Minibinder variants against a Brevibacillus BC1872 family protein

The site on this Brevibacillus BC1872 family protein posed a mixed chemical problem: an exposed strand edge offered backbone hydrogen bonds, while the adjoining surface set hydrophobic side chains among polar and charged ones. A 65-residue minibinder had to accommodate both. Every structure and every effect on binding described here was computed, and none was measured.

Target sequence: MRGNGDYMTEQQIIETLATKVMGWVPARLESQGVSHNCTTEQATYWAKVTTDENYGTVIDGKRYVYISRIDWNPLGNITHAYEVLEKLRSLGWRYILSDNTATGETICYLFDGCNTKSINSSAITPQEAICKAAMEVVEQGGIK

Starting binder: EEYSLTFPVSDDFSDEEVRRDAEILVNLLKRHGFSEDFRDSLIRALVRNRKKLPGGRARVRFTFR

A model of the two together, with the target as the first chain:
């Protein structure tokens, strides 16, 4: 994430993963309640569409539940990073994590399920390796 | 060198889902010298034993030359 020539901050990486990979909508609390009329940088919440008929807030015909932006950090939390991987898996990607015992480094491999093309990224923590690989998918236009 | 590989396997996956994901693992391992002779036995072991894996992911240790 802190590679040469990359000007994205950690917050920008998390914002990109939340919106481009997870498909969440930026939201914020305003005087009249929760609003989706904000930019990703202005968001204080991520709005996730739900099928739960008993919970959530309906806006424009869709039901949402909300995650505070401070409560979701896939760069620092392996559980959140696995949520990114599982989303990618649901979109047709396959993954393998490789931990090299000599270096302590993790490589995250992402594969197209029908061919030999792969993306791989390495970092000193598994959550960082995952996020780095997911950002490569976004950069290559691999999310539809 | 010694590697630990982690990949998705769950008792909720069908046999076909596990086989498909196991084939991707084998293709990766072949890039690192894993013999094709062990392909079918590895895939069968993953399918047979997936219900014994906690958290829906398997971890396997490999040594490459």
């Amino acid at each position: 994430m802190r590679g040469n020539g990359d000007y994205m901050t950690e917050q920008q990486i998390i914002e990109t993963l939340a919106t481009k990979v997870m498909g969440w909508v930026p939201a914020r609390l305003e005087s009249q309640g929760v609003s989706h009329n904000c930019t990703t940088e202005q968001a204080t919440y991520w709005a996730k569409v739900t099928t739960d008929e008993n919970y959530g807030t309906v806006i424009d015909g869709k039901r949402y539940v909300y995650i505070s932006r401070i409560d979701w950090n896939p760069l620092g939390n392996i559980t959140h990073a696995y949520e990114v991987l599982e989303k990618l898996r649901s979109l047709g990607w396959r993954y393998i994590l490789s931990d090299n015992t000599a270096t302590g480094e993790t490589i995250c491999y992402l594969f197209d399920g029908c061919n030999t093309k792969s993306i791989n990224s390495s970092a000193i923590t598994p959550q960082e390796a995952i996020c780095k690989a997911a950002m490569e998918v976004v950069e290559q236009g691999g999310i539809k | 060198e010694e590697y630990s590989l982690t990949f998705p396997v769950s008792d909720d996956f069908s046999d076909e889902e596990v086989r498909r994901d196991a084939e991707i693992l084998v293709n990766l391992l072949k890039r690192h010298g894993f013999s094709e002779d062990f392909r079918d036995s590895l895939i069968r072991a993953l399918v047979r034993n997936r219900k014994k894996l906690p958290g829906g992911r398997a971890r396997v240790r490999f040594t490459f030359r």

Initially, the binder's first strand paired with the target's backbone at Leu97, Asp99 and Thr101, and its first helix lay across target Ile96, Tyr109 and Phe111. Each variant was compared with the parent sequence, the best design up to that point.

The first variant was p.Tyr3His/p.Asp21Asn. Binder Tyr3 had rested on and hydrogen-bonded to target Asn100, and binder Asp21 had formed salt bridges with target Arg89 and Arg94. It came out far behind in the prediction, without a reliable placement. Losing those polar contacts together may have been too costly in this background.

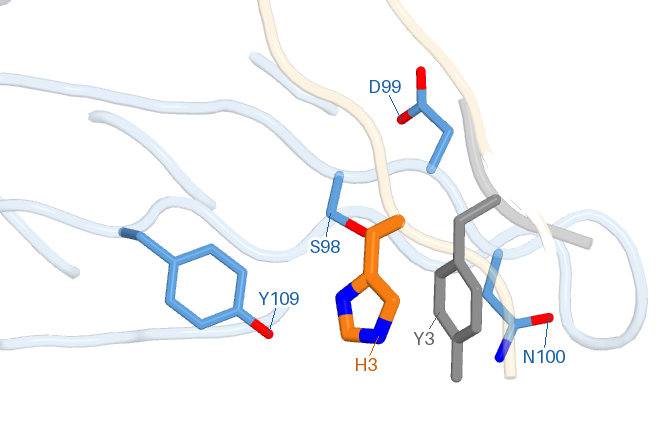
Overlay of p.Tyr3His on the parent pose near target Ser98, Asp99 and Asn100, with the old side chain gray, the new one orange and target residues blue. Dashes in these pictures mark polar contacts in a single prediction; only those that persist from model to model count as bonds in the text.

In p.Leu5Ile/p.Arg57Thr, the replaced leucine had touched target Ile96 and Ser98, and the arginine target Tyr82. The variant underperformed badly in silico, and its pose was uncertain. Isoleucine branches nearer the backbone and threonine has little reach, so either could have spoiled the fit.

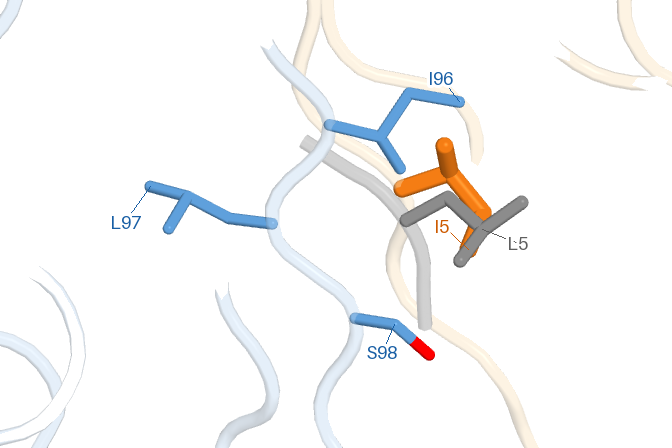
The p.Leu5Ile change beside target Ile96, Leu97 and Ser98.

Next came p.Glu1Pro/p.Leu28Lys. Binder Glu1 had hydrogen-bonded to target Asn100, while binder Leu28 had sat against target Ile96 and Tyr109. The pair came out behind in the prediction and could not be placed dependably. A charge on that hydrophobic patch was a plausible cause, although proline also removed a polar side chain.

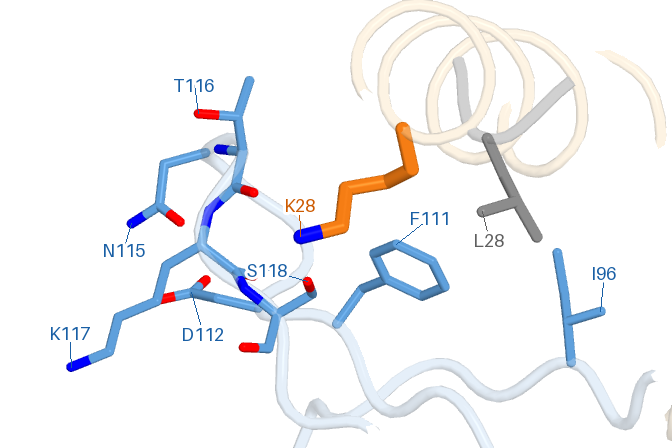
Overlay of p.Leu28Lys on the parent pose near target Ile96, Phe111 and Asn115.

The variant p.Tyr3His/p.His32Glu altered the tyrosine on target Asn100 and a histidine that had only grazed target Tyr109. It outperformed the parent sequence in silico and replaced it. Binder His3 still leaned on Asn100, without the hydrogen bond, and binder Glu32 lay against Tyr109 and hydrogen-bonded to target Ser118. Binder Leu29 reached target Ile96, and binder Arg31 met target Asn115, bonding to its backbone. Meanwhile, binder Phe13 left target Arg89, and target Arg94 lost both its salt bridge to binder Asp21 and its like-charge neighbor, binder Arg20. The helix seemed to have resettled, perhaps held by the new carboxylate, though neither change was tested alone.

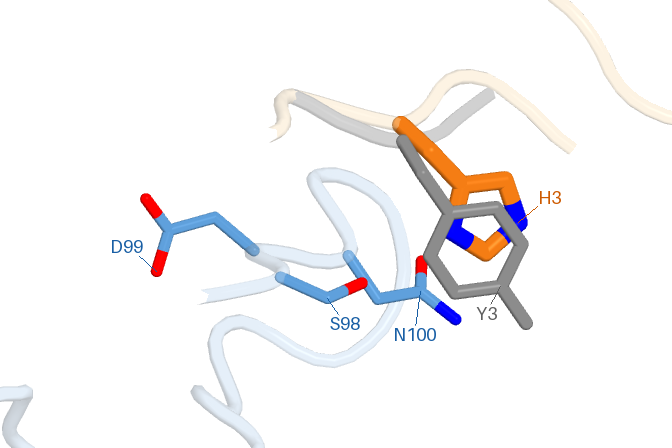
The p.Tyr3His change beside target Ser98, Asp99 and Asn100.

With p.Pro8Ala/p.Leu28Tyr, the changes fell on a proline touching target Arg89 and Tyr95 and a leucine now against target Phe111 and Asn115. The prediction put this variant far behind, with no trustworthy pose. Tyrosine may have been too bulky beneath the helix, but its effect could not be separated from alanine's.

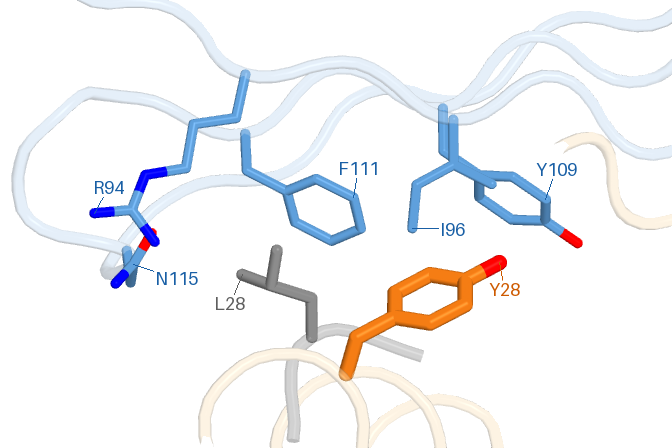
Overlay of p.Leu28Tyr on the parent pose near target Ile96, Tyr109, Phe111 and Asn115.

The changes p.Phe13Glu/p.Asp21Asn affected binder residues that no longer held any consistent target contact. This variant came out far ahead in the prediction and became the parent sequence. Neither new residue engaged the target steadily; binder Glu1 regained its hydrogen bond to target Asn100, and binder Arg31 stopped resting on target Asn115. These contacts did not explain so large a gain. Asn21 was perhaps acceptable now because the salt bridges had already gone.

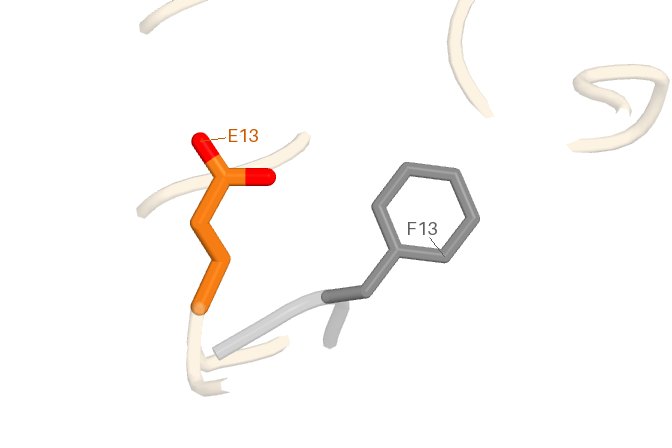
The p.Phe13Glu change, with the old binder laid onto the new pose and no target residue close enough to draw.

In p.Pro8Leu/p.Leu28Tyr, the proline on target Arg89 and Tyr95 and the leucine on target Phe111 and Asn115 both gave way to larger residues. The variant heavily underperformed in silico and lacked a credible pose. Tyr28 had now featured in both this loss and an earlier one, although crowding at position 8 was also possible.

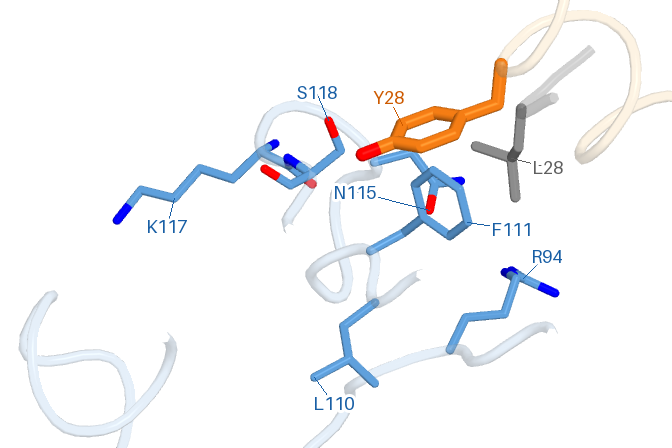
Overlay of p.Leu28Tyr on the parent pose near target Arg94, Phe111 and Asn115.

The variant p.Pro8Lys/p.Arg57Met replaced the same proline, along with an arginine that lay on target Tyr82 and formed a salt bridge with target Glu86. It came out far behind in the prediction, its position unresolved. Lysine may have been repelled by target Arg89, and methionine could not sustain a salt bridge.

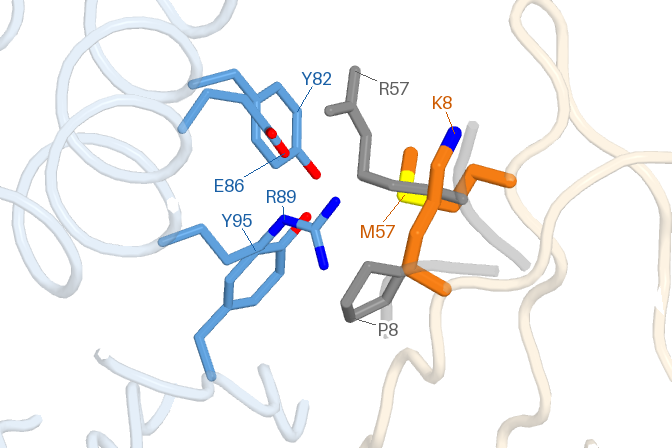
Overlay of p.Pro8Lys/p.Arg57Met on the parent pose near target Tyr82, Glu86, Arg89 and Tyr95.

For p.Ser4Thr/p.Pro8Ala, the old serine had paired through its backbone with target Asp99, and the proline had touched target Arg89 and Tyr95. The variant outperformed the parent sequence in silico, and both changes were carried forward. The new residues kept those contacts, while binder His3 gained a hydrogen bond to target Ser98 and binder Phe34 settled on target Tyr109. Threonine favors strands and alanine restores a backbone NH, so either might have steadied the paired strand. Alanine's acceptance here made Tyr28 the likelier problem in their earlier pairing.

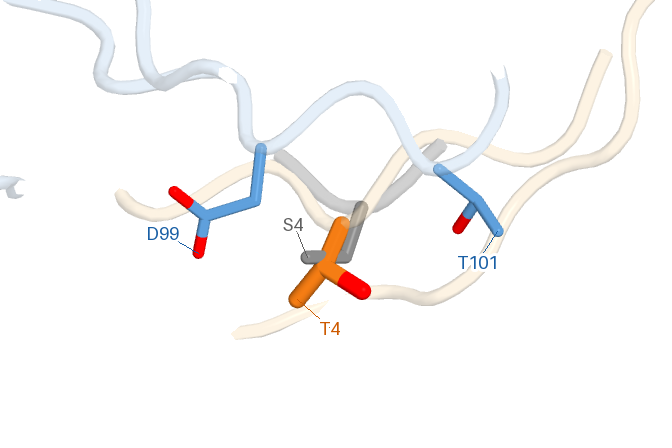
The p.Ser4Thr change beside target Asp99 and Thr101.

Then came p.Glu32Asp/p.Gly55Tyr. Binder Glu32 had lain across target Tyr109 and Phe111 and hydrogen-bonded to target Ser118 and Asn120; the loop glycine had no lasting target contact. In silico the variant underperformed severely, with no dependable binding mode. Aspartate keeps the charge but may have been too short, and tyrosine could have strained the loop.

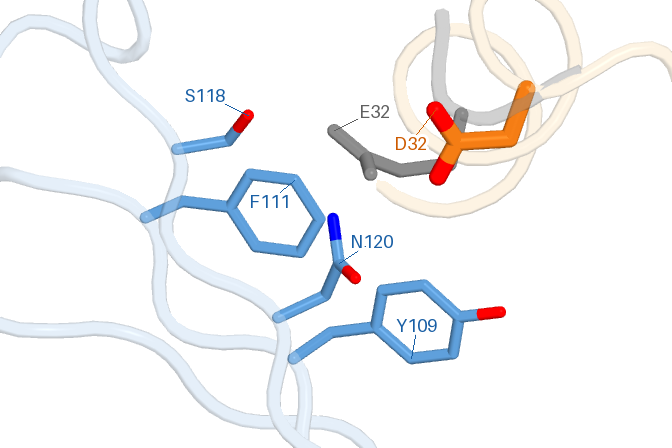
Overlay of p.Glu32Asp on the parent pose near target Tyr109, Phe111, Ser118 and Asn120.

The pair p.Leu25Ala/p.Arg59Leu removed a leucine resting on target Ile96 and an arginine that just brushed target Tyr82. It came out far behind in the prediction and could not be positioned reliably. Alanine probably left a hydrophobic gap over Ile96, though the arginine's loss may have contributed.

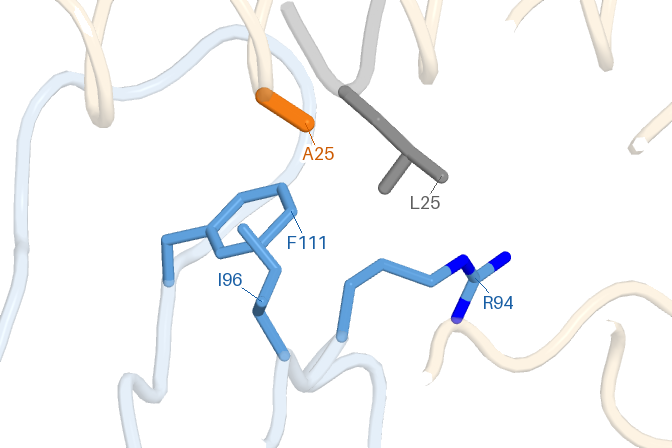
The p.Leu25Ala change near target Arg94, Ile96 and Phe111.

In p.Leu25Ala/p.Phe34Ile, the leucine on target Ile96 was changed together with the loop phenylalanine on target Tyr109. This variant underperformed by a wide margin in silico, leaving its pose in doubt. Both changes reduced nonpolar surface, and isoleucine also gave up an aromatic contact.

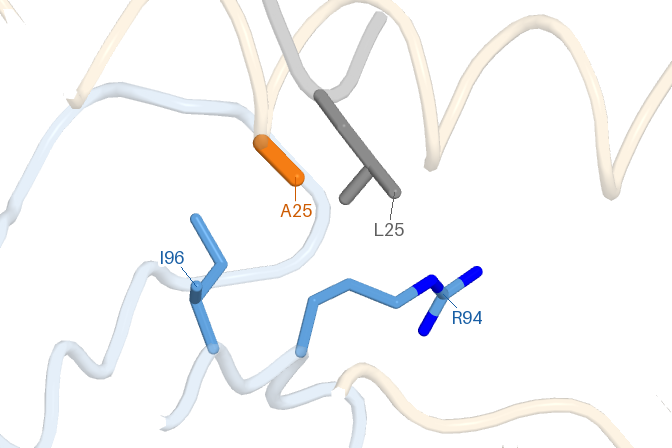
The p.Leu25Ala change near target Arg94 and Ile96.

The variant p.Leu25Ala/p.Arg31Gly combined that leucine change with removal of the arginine bonded to the backbone of target Asn115. The prediction placed it far behind, without a convincing pose. Glycine could have loosened the helix, but repeated losses with different partners suggested that Leu25 itself mattered.

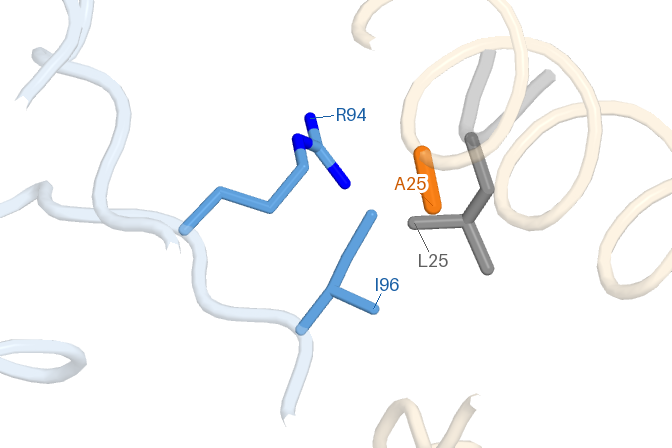
Overlay of p.Leu25Ala on the parent pose near target Arg94 and Ile96.

With p.Glu36Pro/p.Arg57Thr, a second-helix glutamate lacking regular target contact was changed alongside the arginine on target Tyr82. The variant greatly underperformed in silico, and its placement was unreliable. Threonine probably could not reach Tyr82, while proline may have disturbed the binder's fold.

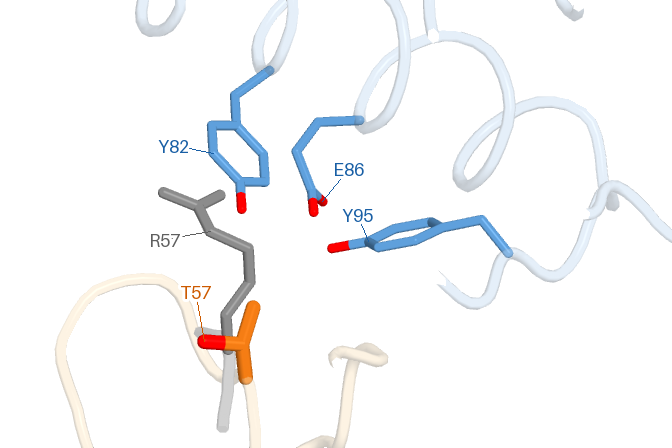
The p.Arg57Thr change near target Tyr82, Glu86 and Tyr95.

In p.Phe7Met/p.Arg57Thr, the old phenylalanine had skimmed target Tyr95 and the arginine had rested on target Tyr82. The variant came out far behind in the prediction. Binder Met7 and Leu5 now touched target Ile96, but binder Thr57 only grazed Tyr95. Binder Leu29 lost target Tyr109, and binder Glu32 lost its hydrogen bond to target Asn120. The added packing apparently did not compensate for the lost Tyr82 contact and a looser helix.

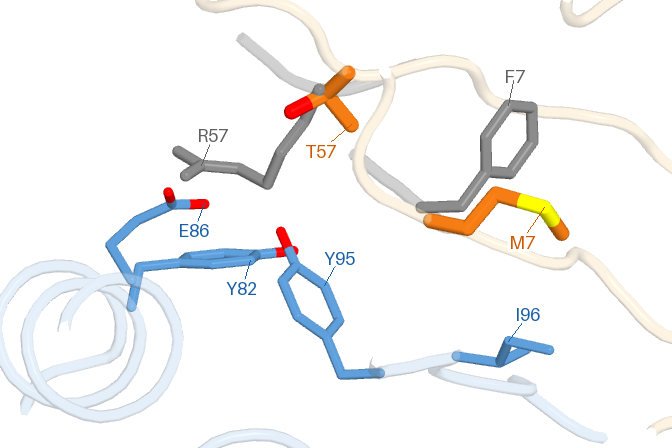
The p.Phe7Met/p.Arg57Thr changes near target Tyr82, Glu86, Tyr95 and Ile96.

The variant p.Phe7Met/p.Arg59Leu replaced binder residues that had made only glancing contact with target Tyr95 and Tyr82, respectively. It underperformed sharply in silico and had no well-defined pose. Such light contacts did not account for the loss; an effect on the binder's own fold was possible.

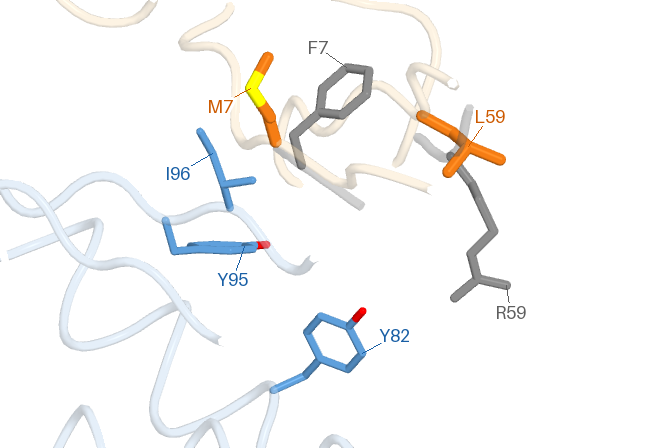
The p.Phe7Met/p.Arg59Leu changes near target Tyr82, Tyr95 and Ile96.

The best design overall carried p.Tyr3His/p.Ser4Thr/p.Pro8Ala/p.Phe13Glu/p.Asp21Asn/p.His32Glu. It came out far ahead of the starting binder in the prediction, with a confidently modelled interface.

Final binder: EEHTLTFAVSDDESDEEVRRNAEILVNLLKREGFSEDFRDSLIRALVRNRKKLPGGRARVRFTFR

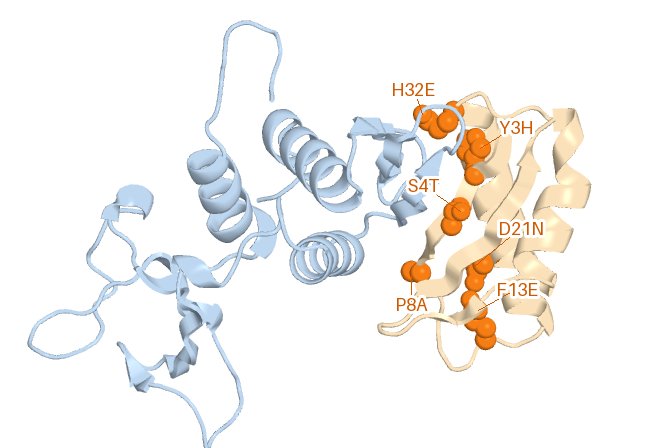
The final complex, with the target pale blue, the binder pale orange and side chains that differ from the start as orange spheres.

With the caveat that every change was tested in a pair, the predictions favored a binder strand pairing through positions 2, 4 and 6 with target Thr101, Asp99 and Leu97. Along it they favored histidine at 3 by target Ser98 and Asn100, threonine at 4, and a small residue at 8 against target Arg89 and Tyr95. On the binder's helix, they favored leucines at 25, 28 and 29 covering target Ile96, Phe111 and Tyr109, and a glutamate at 32 long enough to reach target Ser118 and Asn120. Binder Arg31, Phe34 and Arg57 flanked these contacts at target Asn115, Tyr109 and Tyr82, while binder positions 13 and 21 accepted polar residues and needed no salt bridge. The predictions argued against shrinking binder Leu25 or Glu32, placing lysine or tyrosine at 28, putting a large residue at 8, or replacing Arg57 with threonine or methionine.